# Mutating an antibody Fv against a DnaJ-like protein

The binder covers a basic, largely helical surface of a DnaJ-like protein from Cytophagales, including the end of its last helix and the tail beyond.

Target: MEFEAYLRLKKIDPQTFSTVDPDRYAEWKALFITMHPESFTAQKKFLVNEIRRRYHLKEDVSKPQ

Starting Fv: VH: QVQLVQSGAEVKKPGSSVKVSCKASGGTFGDDDISWVRQAPGQGLEWMGWIFPSDGVANYAQKFQGRVIITADESSNTAYMELNSLKSEDTAVYYCAKEVYLDDSSSSDYSVLVMEIWGQGTMVTVSS VL: DIVLTQTPLSLPVSLGDQASISCRSSQSLVLSNGNTYLHWYLQKPGQSPKLLIYKVSNRFSGVPDRFSGSGSGTDFTLKISRVEAEDLGVYFCSQTLNGEYTTFGAGTKLELK

Structure prediction before any mutation:
Amino acid sequence: MEFEAYLRLKKIDPQTFSTVDPDRYAEWKALFITMHPESFTAQKKFLVNEIRRRYHLKEDVSKPQ
Amino acid sequence: QVQLVQSGAEVKKPGSSVKVSCKASGGTFGDDDISWVRQAPGQGLEWMGWIFPSDGVANYAQKFQGRVIITADESSNTAYMELNSLKSEDTAVYYCAKEVYLDDSSSSDYSVLVMEIWGQGTMVTVSS
Amino acid sequence: DIVLTQTPLSLPVSLGDQASISCRSSQSLVLSNGNTYLHWYLQKPGQSPKLLIYKVSNRFSGVPDRFSGSGSGTDFTLKISRVEAEDLGVYFCSQTLNGEYTTFGAGTKLELK
């Protein structure tokens, strides 16, 4: 699984993340390629949600508001 | 339309615990964070923490770390906030709120979190 | 910690008055993308808070155009061009800059003279 596909699965916008927080993006990408995605998630558990809240992937307009 | 309905008022003694429920209806429960905010009588709003119901991961304000437990049950569309070791200073109305992401429809703008939908509040009174 | 300081804490008005409420942040609420993460809520007597304005100046759905927000960086203002009875209550500014936590100002009570 590519790192950007993983980020989208976690509701994280890869473009926003890489633009606003490039150092952390690079650190996470480098770590991600060394392990299984589930292991990465377990290691970053709380931080994945913090990043999701900061750099949220815009949802499809068909979702109810 | 999404609604949040909270459990009823409670009267508690110091040293005890309270668990307030917040049931969501009319929308997707697991996709949005639920925050808990309290308001002491005549005071302002104080954020306590949030939970992402989809994975059950919660984050707490430092003031409440170790005393508050926020949980969610996706099968019943209900979030819970439990506050332990109650003191008289914990007398407050406790709100749950659903956080959503809003933008101004520009493709270059980032979404912003707001507390769009609030429960009706639960009065918790702590007295000896 | 980001601290929001509201002034005044109490704002007595007559119906039809203009009202102006200030919120000052202990640090800039602007991200490198240019967006500013300052919002306004109204809590009417006996009710839960409701969102009024997000990202400084965007009125939430159903909010009348007599409400306007402005400001930049650390200094923000909410204005009501003509106060109506349903506008009475407590106004809170709020910030969501980091996504990790939310903070609120202490509130400004808009009340009749």
């Amino acid at each position: 699984m590519e790192f950007e596909a993983y980020l989208r699965l976690k509701k994280i916008d890869p473009q926003t993340f890489s633009t606003v927080d490039p150092d952390r993006y690079a650190e996470w990408k480098a770590l991600f390629i060394t392990m299984h995605p589930e292991s990465f998630t377990a290691q970053k558990k709380f931080l994945v949600n913090e990043i999701r809240r900061r750099y949220h992937l815009k949802e499809d307009v068909s979702k109810p508001q | 339309q999404v609604q949040l309905v909270q459990s009823g008022a409670e009267v508690k003694k110091p040293g005890s615990s309270v668990k307030v429920s917040c049931k969501a209806s009319g929308g997707t429960f697991g996709d949005d964070d639920i925050s808990w905010v309290r308001q002491a009588p005549g005071q302002g709003l104080e954020w306590m923490g949030w939970i992402f119901p989809s994975d059950g991961v919660a984050n707490y304000a430092q003031k409440f770390q170790g005393r508050v437990i926020i949980t969610a049950d996706e099968s019943s569309n209900t979030a819970y906030m439990e506050l332990n070791s109650l003191k008289s200073e914990d007398t407050a109305v406790y709100y749950c709120a659903k956080e959503v992401y809003l933008d101004d429809s520009s493709s270059s703008d980032y979404s912003v979190l707001v507390m769009e939908i609030w429960g009706q509040g639960t009065m918790v009174t702590v007295s000896s | 910690d980001i601290v929001l300081t509201q002034t005044p804490l109490s704002l007595p008005v007559s119906l039809g008055d203009q009202a102006s409420i200030s919120c000052r942040s202990s640090q800039s609420l602007v991200l490198s993308n240019g967006n500013t993460y300052l919002h306004w809520y109204l809590q009417k007597p006996g009710q839960s808070p409701k969102l009024l304005i997000y990202k400084v100046s965007n009125r939430f759905s159903g909010v009348p155009d007599r409400f306007s927000g402005s400001g930049s960086g650390t200094d923000f203002t909410l204005k009501i061009s003509r106060v109506e009875a349903e506008d009475l209550g407590v106004y809170f500014c709020s910030q969501t800059l980091n996504g990790e936590y939310t903070t609120f100002g202490a509130g400004t009570k808009l009340e009749l003279k």

Binder residues are marked HC (heavy chain) or LC (light chain), unmarked residues are the target's, and numbering is sequential along each chain. All structures and binding changes are computational predictions, not observations. Each step mutates the parent, the best design up to that point.

## The contacts around Arg52 and Arg53

The first step is HC p.Phe52Gln + LC p.Gly99Glu. HC Phe52 rests against Asn49 and Arg52, and LC Gly99 makes a backbone hydrogen bond to Arg53. Given these mutations, the variant is expected to fall far short of the parent in binding. No reliable pose emerges. Losing the ring or crowding the glycine's position could be responsible.

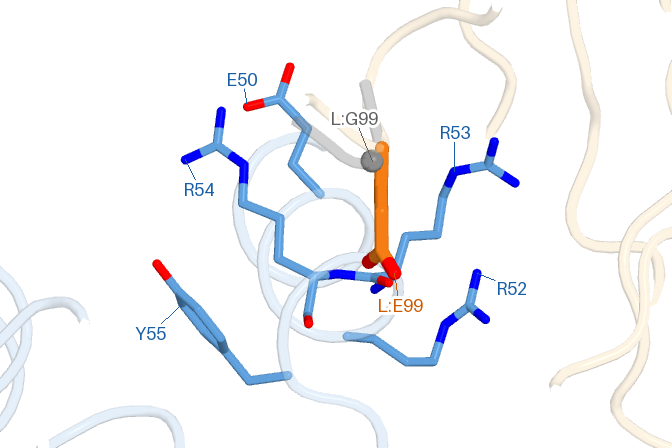
LC p.Gly99Glu, overlaid on the parent's pose near Glu50 and Arg52 to Tyr55, with the old side chain gray, the new one orange and target residues blue. Throughout, dashed lines are the polar contacts of just the one model drawn; the text goes by what most predictions agree on, which may be fewer bonds.

HC p.Asp33Asn alters a residue that forms salt bridges with Arg52 and Arg53. By the model's reckoning, the variant is a much weaker binder. Its placement is uncertain. Asparagine keeps aspartate's size but is neutral, so the charge probably matters.

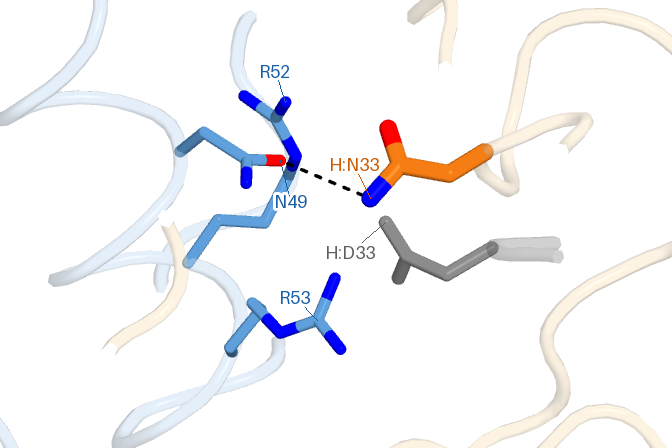
HC p.Asp33Asn with Asn49, Arg52 and Arg53.

Next comes HC p.Phe52Leu + p.Asp55Lys + p.Tyr101Gly. Besides the HC Phe52 contacts, this involves the hydrogen bond from HC Asp55 to Asn49, and HC Tyr101, which hydrogen-bonds to Arg52 and lies against Arg53 and His56. The predicted consequence for complex formation is a large loss. The model finds no dependable arrangement. Removing rings and bringing lysine to a basic surface may both contribute.

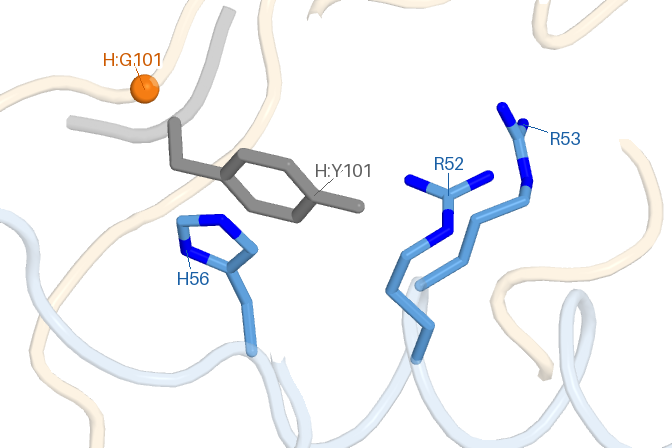
HC p.Tyr101Gly, overlaid on the parent's pose, with Arg52, Arg53 and His56.

HC p.Asp33Glu + p.Tyr101Gln + LC p.Asn98Ser changes two arginine-facing HC residues and an LC residue whose backbone bonds to Arg54. The combination is predicted to disfavor binding. The pose is unresolved. Glutamate keeps the charge with a longer reach, but its effect is not separable here.

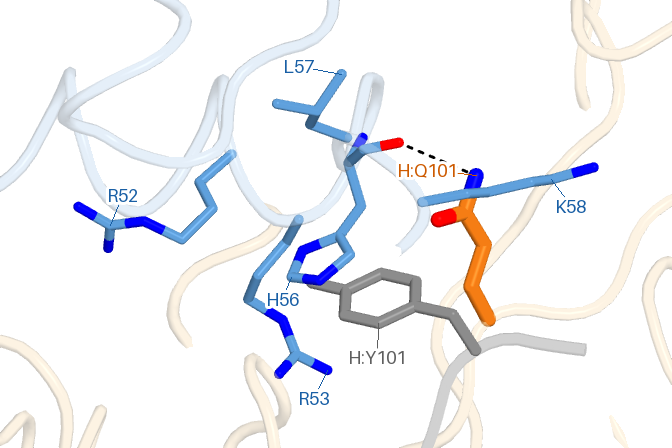
HC p.Tyr101Gln with Arg52, Arg53, His56, Leu57 and Lys58.

HC p.Phe52Asn alone replaces the ring beside Asn49 and Arg52. Carrying it, the modelled complex appears less stable than the parent's. No trustworthy pose results. A small amide probably cannot replace a flat face against the arginine.

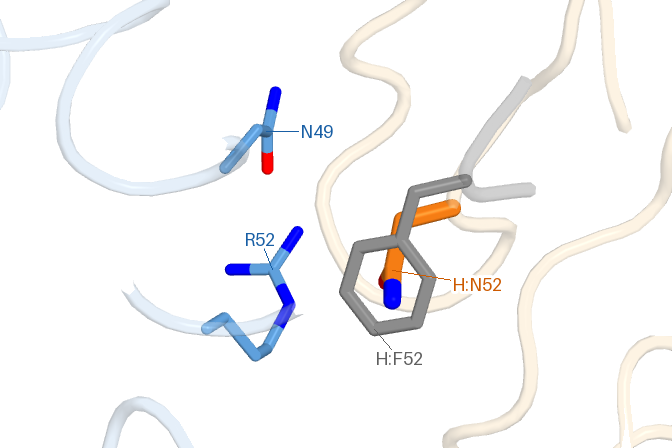
HC p.Phe52Asn with Asn49 and Arg52.

HC p.Tyr101Ser + LC p.Asn98Tyr removes the ring beside Arg52, Arg53 and His56 and adds one at the Arg54 contact. The variant is expected to trail the parent in binding, though with some doubt. HC Ser101 retains only His56, and LC Tyr98 just grazes Arg54. New contacts from HC Asp31 to Lys11 and HC Val57 to Asn49 seemingly do not compensate.

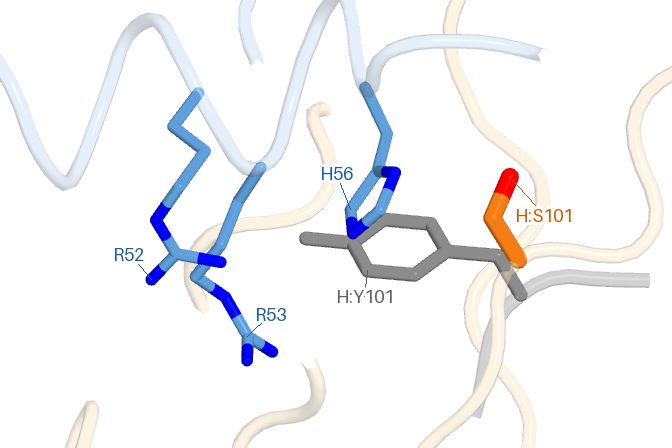
HC p.Tyr101Ser with Arg52, Arg53 and His56.

HC p.Asp33Val puts a hydrophobic branch in place of the carboxylate paired with Arg52 and Arg53. The model rates the variant a weaker binder. It cannot be placed with confidence, and as with asparagine, lost charge pairing is the likely cause.

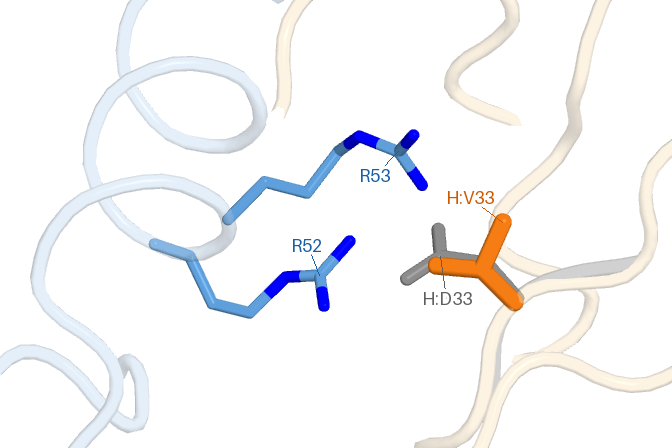
HC p.Asp33Val, overlaid on the parent's pose, with Arg52 and Arg53.

HC p.Phe52Ile + p.Tyr101Gly + p.Leu113Met changes both rings flanking Arg52 and a leucine that leans on Arg53. A large loss in complex formation is predicted. No settled pose is found. The missing rings are plausible causes, leaving methionine's effect unknown.

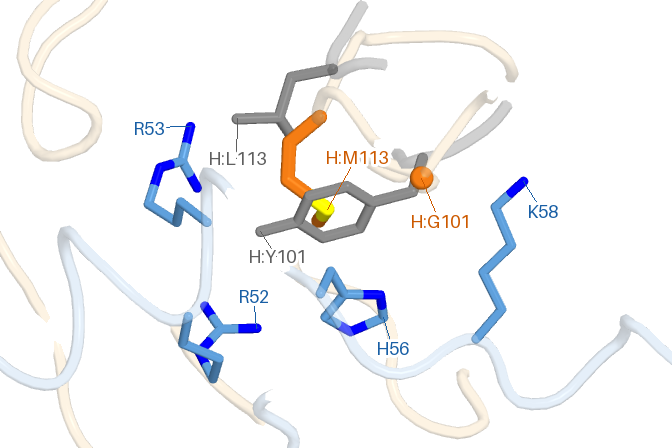
HC p.Tyr101Gly + p.Leu113Met with Arg52, Arg53, His56 and Lys58.

## CDR-H2 and the third loops along the helix

In HC p.Trp50Tyr + LC p.Tyr54Trp, the HC tryptophan lies against Asn49 and Arg53, while the LC framework tyrosine has no lasting target contact. The pair is predicted to favor binding and becomes the parent. HC Tyr50 keeps the same partners, LC Trp54 stays clear of the target, and the pose shifts. HC Asp55 trades its Asn49 bond for a salt bridge with Lys10, and HC Val57 gains packing and a backbone hydrogen bond with Asn49. HC Phe52 leaves Asn49, and HC Asp33 stops packing against Arg53 but keeps its salt bridges. The smaller ring may permit this reseating, although neither mutation is isolated.

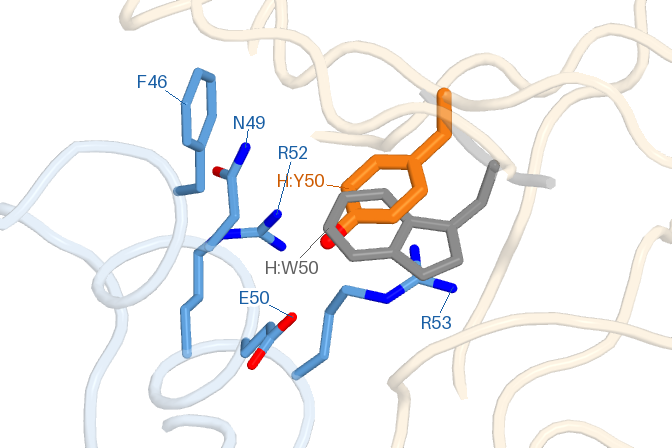
HC p.Trp50Tyr with Phe46, Asn49, Glu50, Arg52 and Arg53.

HC p.Leu113Arg + LC p.Thr96Leu + p.Asn98Leu alters the leucine against Arg53 and LC residues that now only brush Arg53 and Arg54, respectively. The modelled complex appears about as stable as the parent's, and the parent is kept. HC Arg113 bonds to the Arg53 backbone but brings like charges together. LC Leu96 loses contact, LC Leu98 settles against Arg54, and CDR-H3 adds contacts with Val20, Arg54 and Val61. Gains and repulsion may cancel.

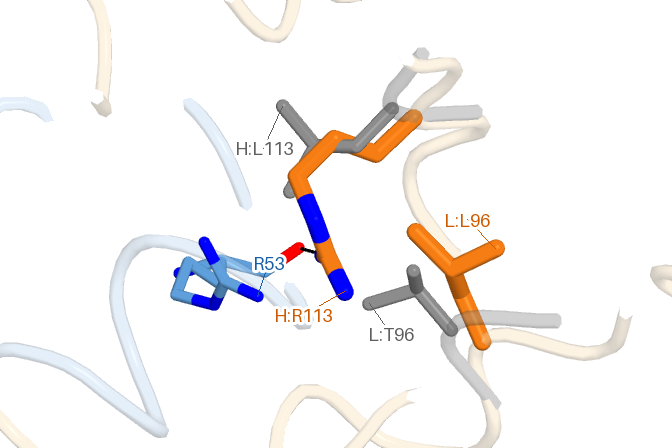
HC p.Leu113Arg + LC p.Thr96Leu with Arg53.

HC p.Leu113Asp + LC p.Ser61His + p.Gly99Ala changes the same leucine, a serine away from the interface, and the glycine bonded to Arg53. The variant is expected to fall short of the parent in binding. HC Asp113 gains a salt bridge with Arg53 and a hydrogen bond to His56, while LC His61 remains uninvolved. However, LC Ala99 lacks the backbone bond, HC Tyr101 leaves Arg53, and LC Glu100 loses its salt bridge with Arg54. These losses apparently outweigh the new ion pair.

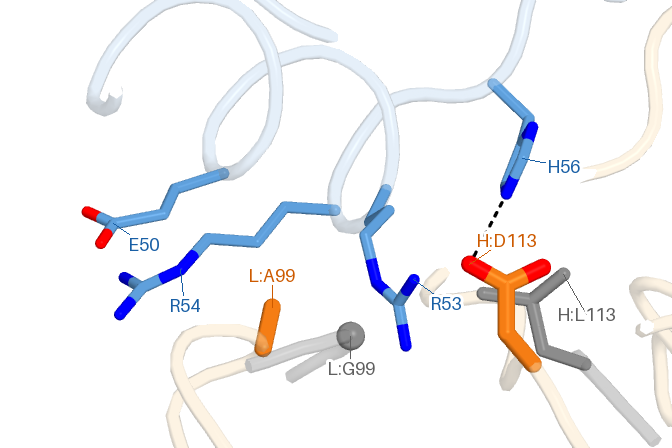
HC p.Leu113Asp + LC p.Gly99Ala with Glu50, Arg53, Arg54 and His56.

HC p.Tyr50Phe + p.Phe52Ile + p.Val57Phe alters the rings against Asn49, Arg53 and Arg52, and the valine against Lys45, Phe46 and Asn49. By the model's reckoning, this is a far weaker binder. Its pose is indeterminate. Ring loss at HC 52 fits earlier steps, and bulk at HC 57 may add crowding.

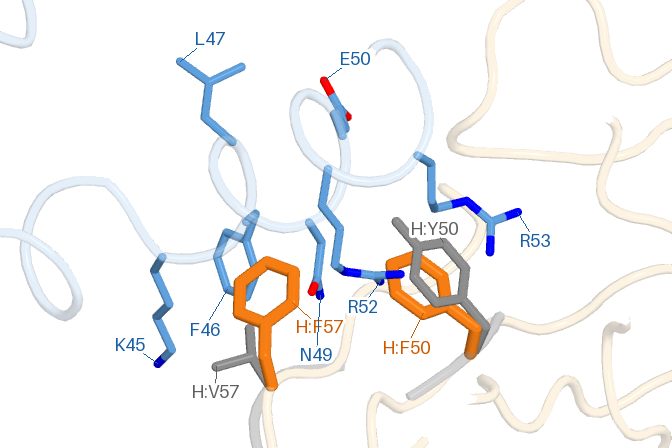
HC p.Val57Phe + p.Tyr50Phe, overlaid on the parent's pose, with Lys45 to Leu47, Asn49, Glu50, Arg52 and Arg53.

HC p.Asp33Ala + LC p.Asn98Asp removes the acid paired with Arg52 and Arg53 and introduces one at the slight Arg54 contact. The computed consequence for complex formation is a large loss. The Fv adopts a different pose, with HC Ala33 hardly reaching Arg53 and LC Asp98 meeting Lys11 and bonding to Arg52 through backbone. An acid elsewhere seems no substitute for HC Asp33.

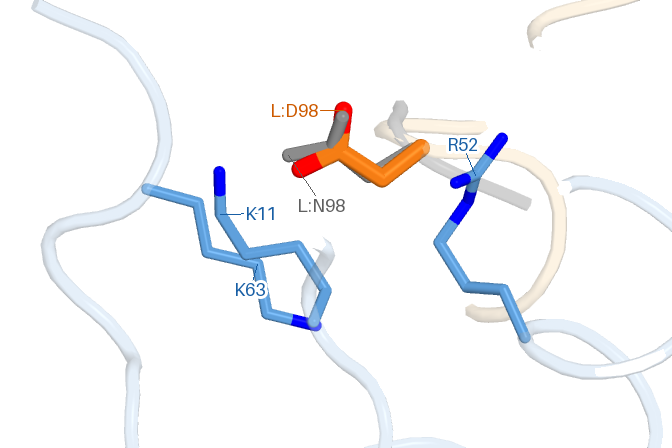
LC p.Asn98Asp, with the parent overlaid on the new pose, near Lys11, Arg52 and Lys63.

HC p.Tyr50Ser + p.Leu113Phe shrinks the residue against Asn49 and Arg53 and enlarges another against Arg53. Its predicted influence on binding is roughly neutral, so the parent stands. HC Ser50 loses contact, while HC Phe113 covers Arg53 and His56. In a shifted pose, CDR-H3 gains bonds to Arg54 and Lys58 as CDR-H2 loses bonds to Phe46 and Asn49. One loop may be compensating for the other.

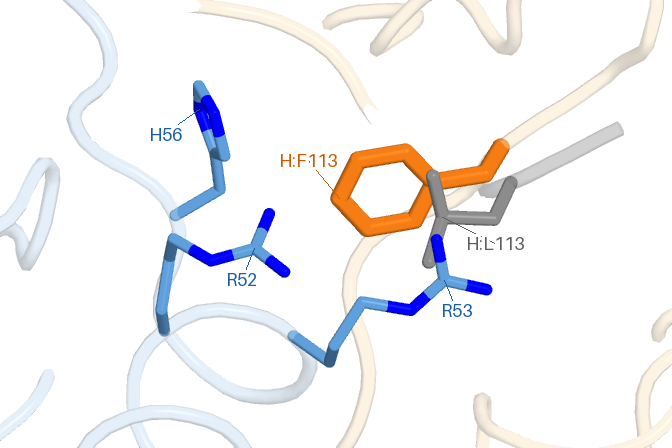
HC p.Leu113Phe with Arg52, Arg53 and His56.

## HC position 52 and the rim of the site

HC p.Phe52Trp enlarges a ring that now touches only Arg52. Carrying it, the modelled complex appears more stable, and the variant becomes the parent. The indole keeps Arg52 and reaches Lys10 and Lys11, while LC Asn98 closes against Arg54. A broad aromatic face probably suits these long basic side chains, offering nonpolar and cation–π contact.

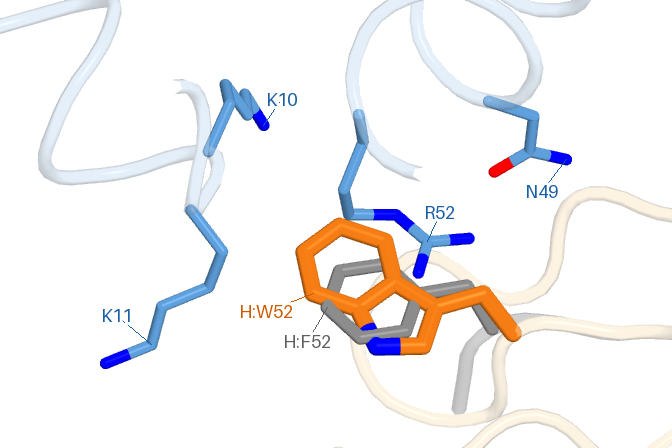
HC p.Phe52Trp with Lys10, Lys11, Asn49 and Arg52.

HC p.Trp52Gln replaces that indole against Lys10, Lys11 and Arg52. The variant is expected to bind far more weakly than the parent. Glutamine keeps only Arg52, and HC Tyr101 gains a hydrogen bond to that arginine. The lost lysine contacts again point to the value of aromatic area.

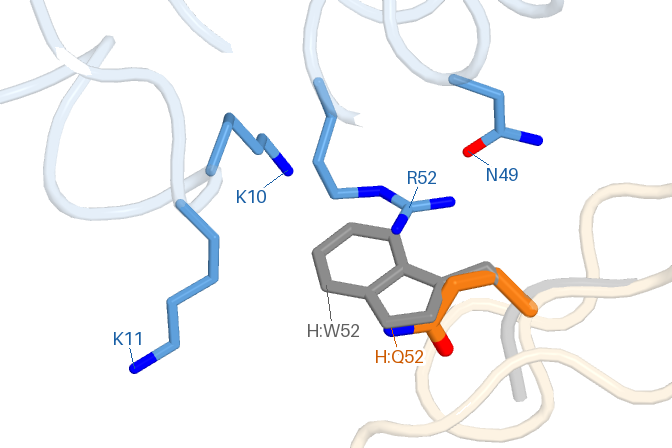
HC p.Trp52Gln with Lys10, Lys11, Asn49 and Arg52.

HC p.Val57Ser + p.Tyr101Arg + LC p.Asn98Asp changes the residues against Lys45, Phe46 and Asn49, against Arg53 and His56, and against Arg54, respectively. The model judges it a weaker binder. HC Ser57 keeps only a bond to Asn49, and HC Arg101 engages only His56. LC Asp98 forms a salt bridge with Arg54, but LC Glu100 loses its own. Reduced packing, with one ion pair merely exchanged for another, may explain the result.

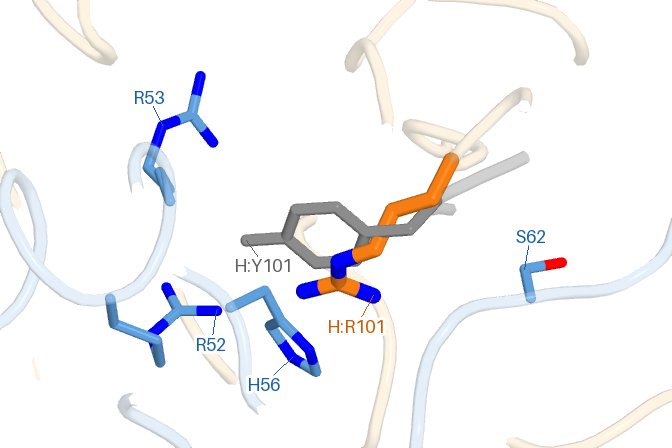
HC p.Tyr101Arg with Arg52, Arg53, His56 and Ser62.

HC p.Asp31Asn + p.Ser105Asn + LC p.Phe60Tyr alters three residues without persistent target contacts. The predicted consequence for complex formation is a gain, and all three are kept. HC Asn31 meets Lys11 and HC Asn105 meets Lys63, while LC Tyr60 stays off the target. HC Leu102 and HC Ser111 reach Pro64 and Val61, though HC Ser108 loses a backbone bond to Lys58. Wider coverage of the rim and tail is a plausible reason, but no single mutation can be credited.

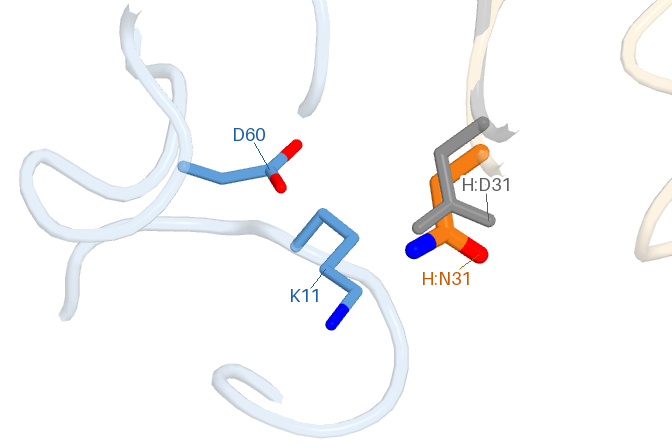
HC p.Asp31Asn with Lys11 and Asp60.

## The resulting interface

The best design carries HC p.Asp31Asn + p.Trp50Tyr + p.Phe52Trp + p.Ser105Asn + LC p.Tyr54Trp + p.Phe60Tyr. It is predicted to bind far better than the start, with a confidently modelled interface.

Final Fv: VH: QVQLVQSGAEVKKPGSSVKVSCKASGGTFGNDDISWVRQAPGQGLEWMGYIWPSDGVANYAQKFQGRVIITADESSNTAYMELNSLKSEDTAVYYCAKEVYLDDNSSSDYSVLVMEIWGQGTMVTVSS VL: DIVLTQTPLSLPVSLGDQASISCRSSQSLVLSNGNTYLHWYLQKPGQSPKLLIWKVSNRYSGVPDRFSGSGSGTDFTLKISRVEAEDLGVYFCSQTLNGEYTTFGAGTKLELK

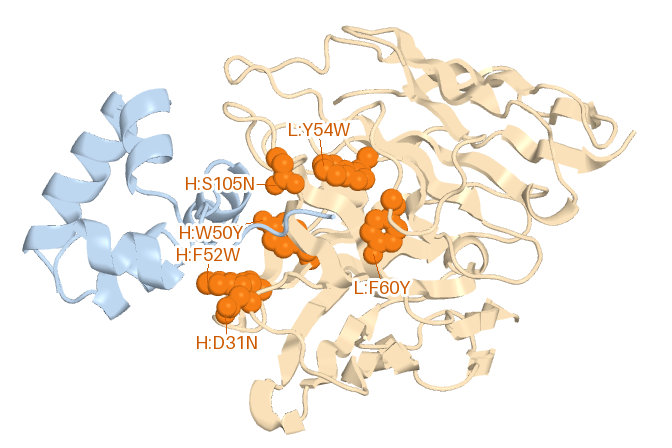
The final complex, with the target pale blue, the binder pale orange and side chains that differ from the start as orange spheres.

The predictions favor a binder that meets this basic surface with well-placed acids and aromatic faces. The clearest preferences are aspartate at HC 33, paired with Arg52 and Arg53, and tryptophan at HC 52, spanning Lys10, Lys11 and Arg52. HC Glu99, never varied, also pairs with Arg53, while HC Asp55 pairs with Lys10 and LC Glu100 with Arg54.

Combined mutations give weaker support for tyrosine at HC 101 against Arg53 and His56, valine at HC 57 against Lys45, Phe46 and Asn49, and glycine at LC 99 for its backbone bond. HC 50 and HC 113 appear more tolerant. At the rim, the best design has asparagines beside Lys11 and Lys63, CDR-H3 backbone bonds to Ser62, and LC Trp54 against Pro64.

The predictions argue against neutralizing HC 33, removing the ring at HC 52, or adding an ion pair at the cost of existing packing and backbone bonds.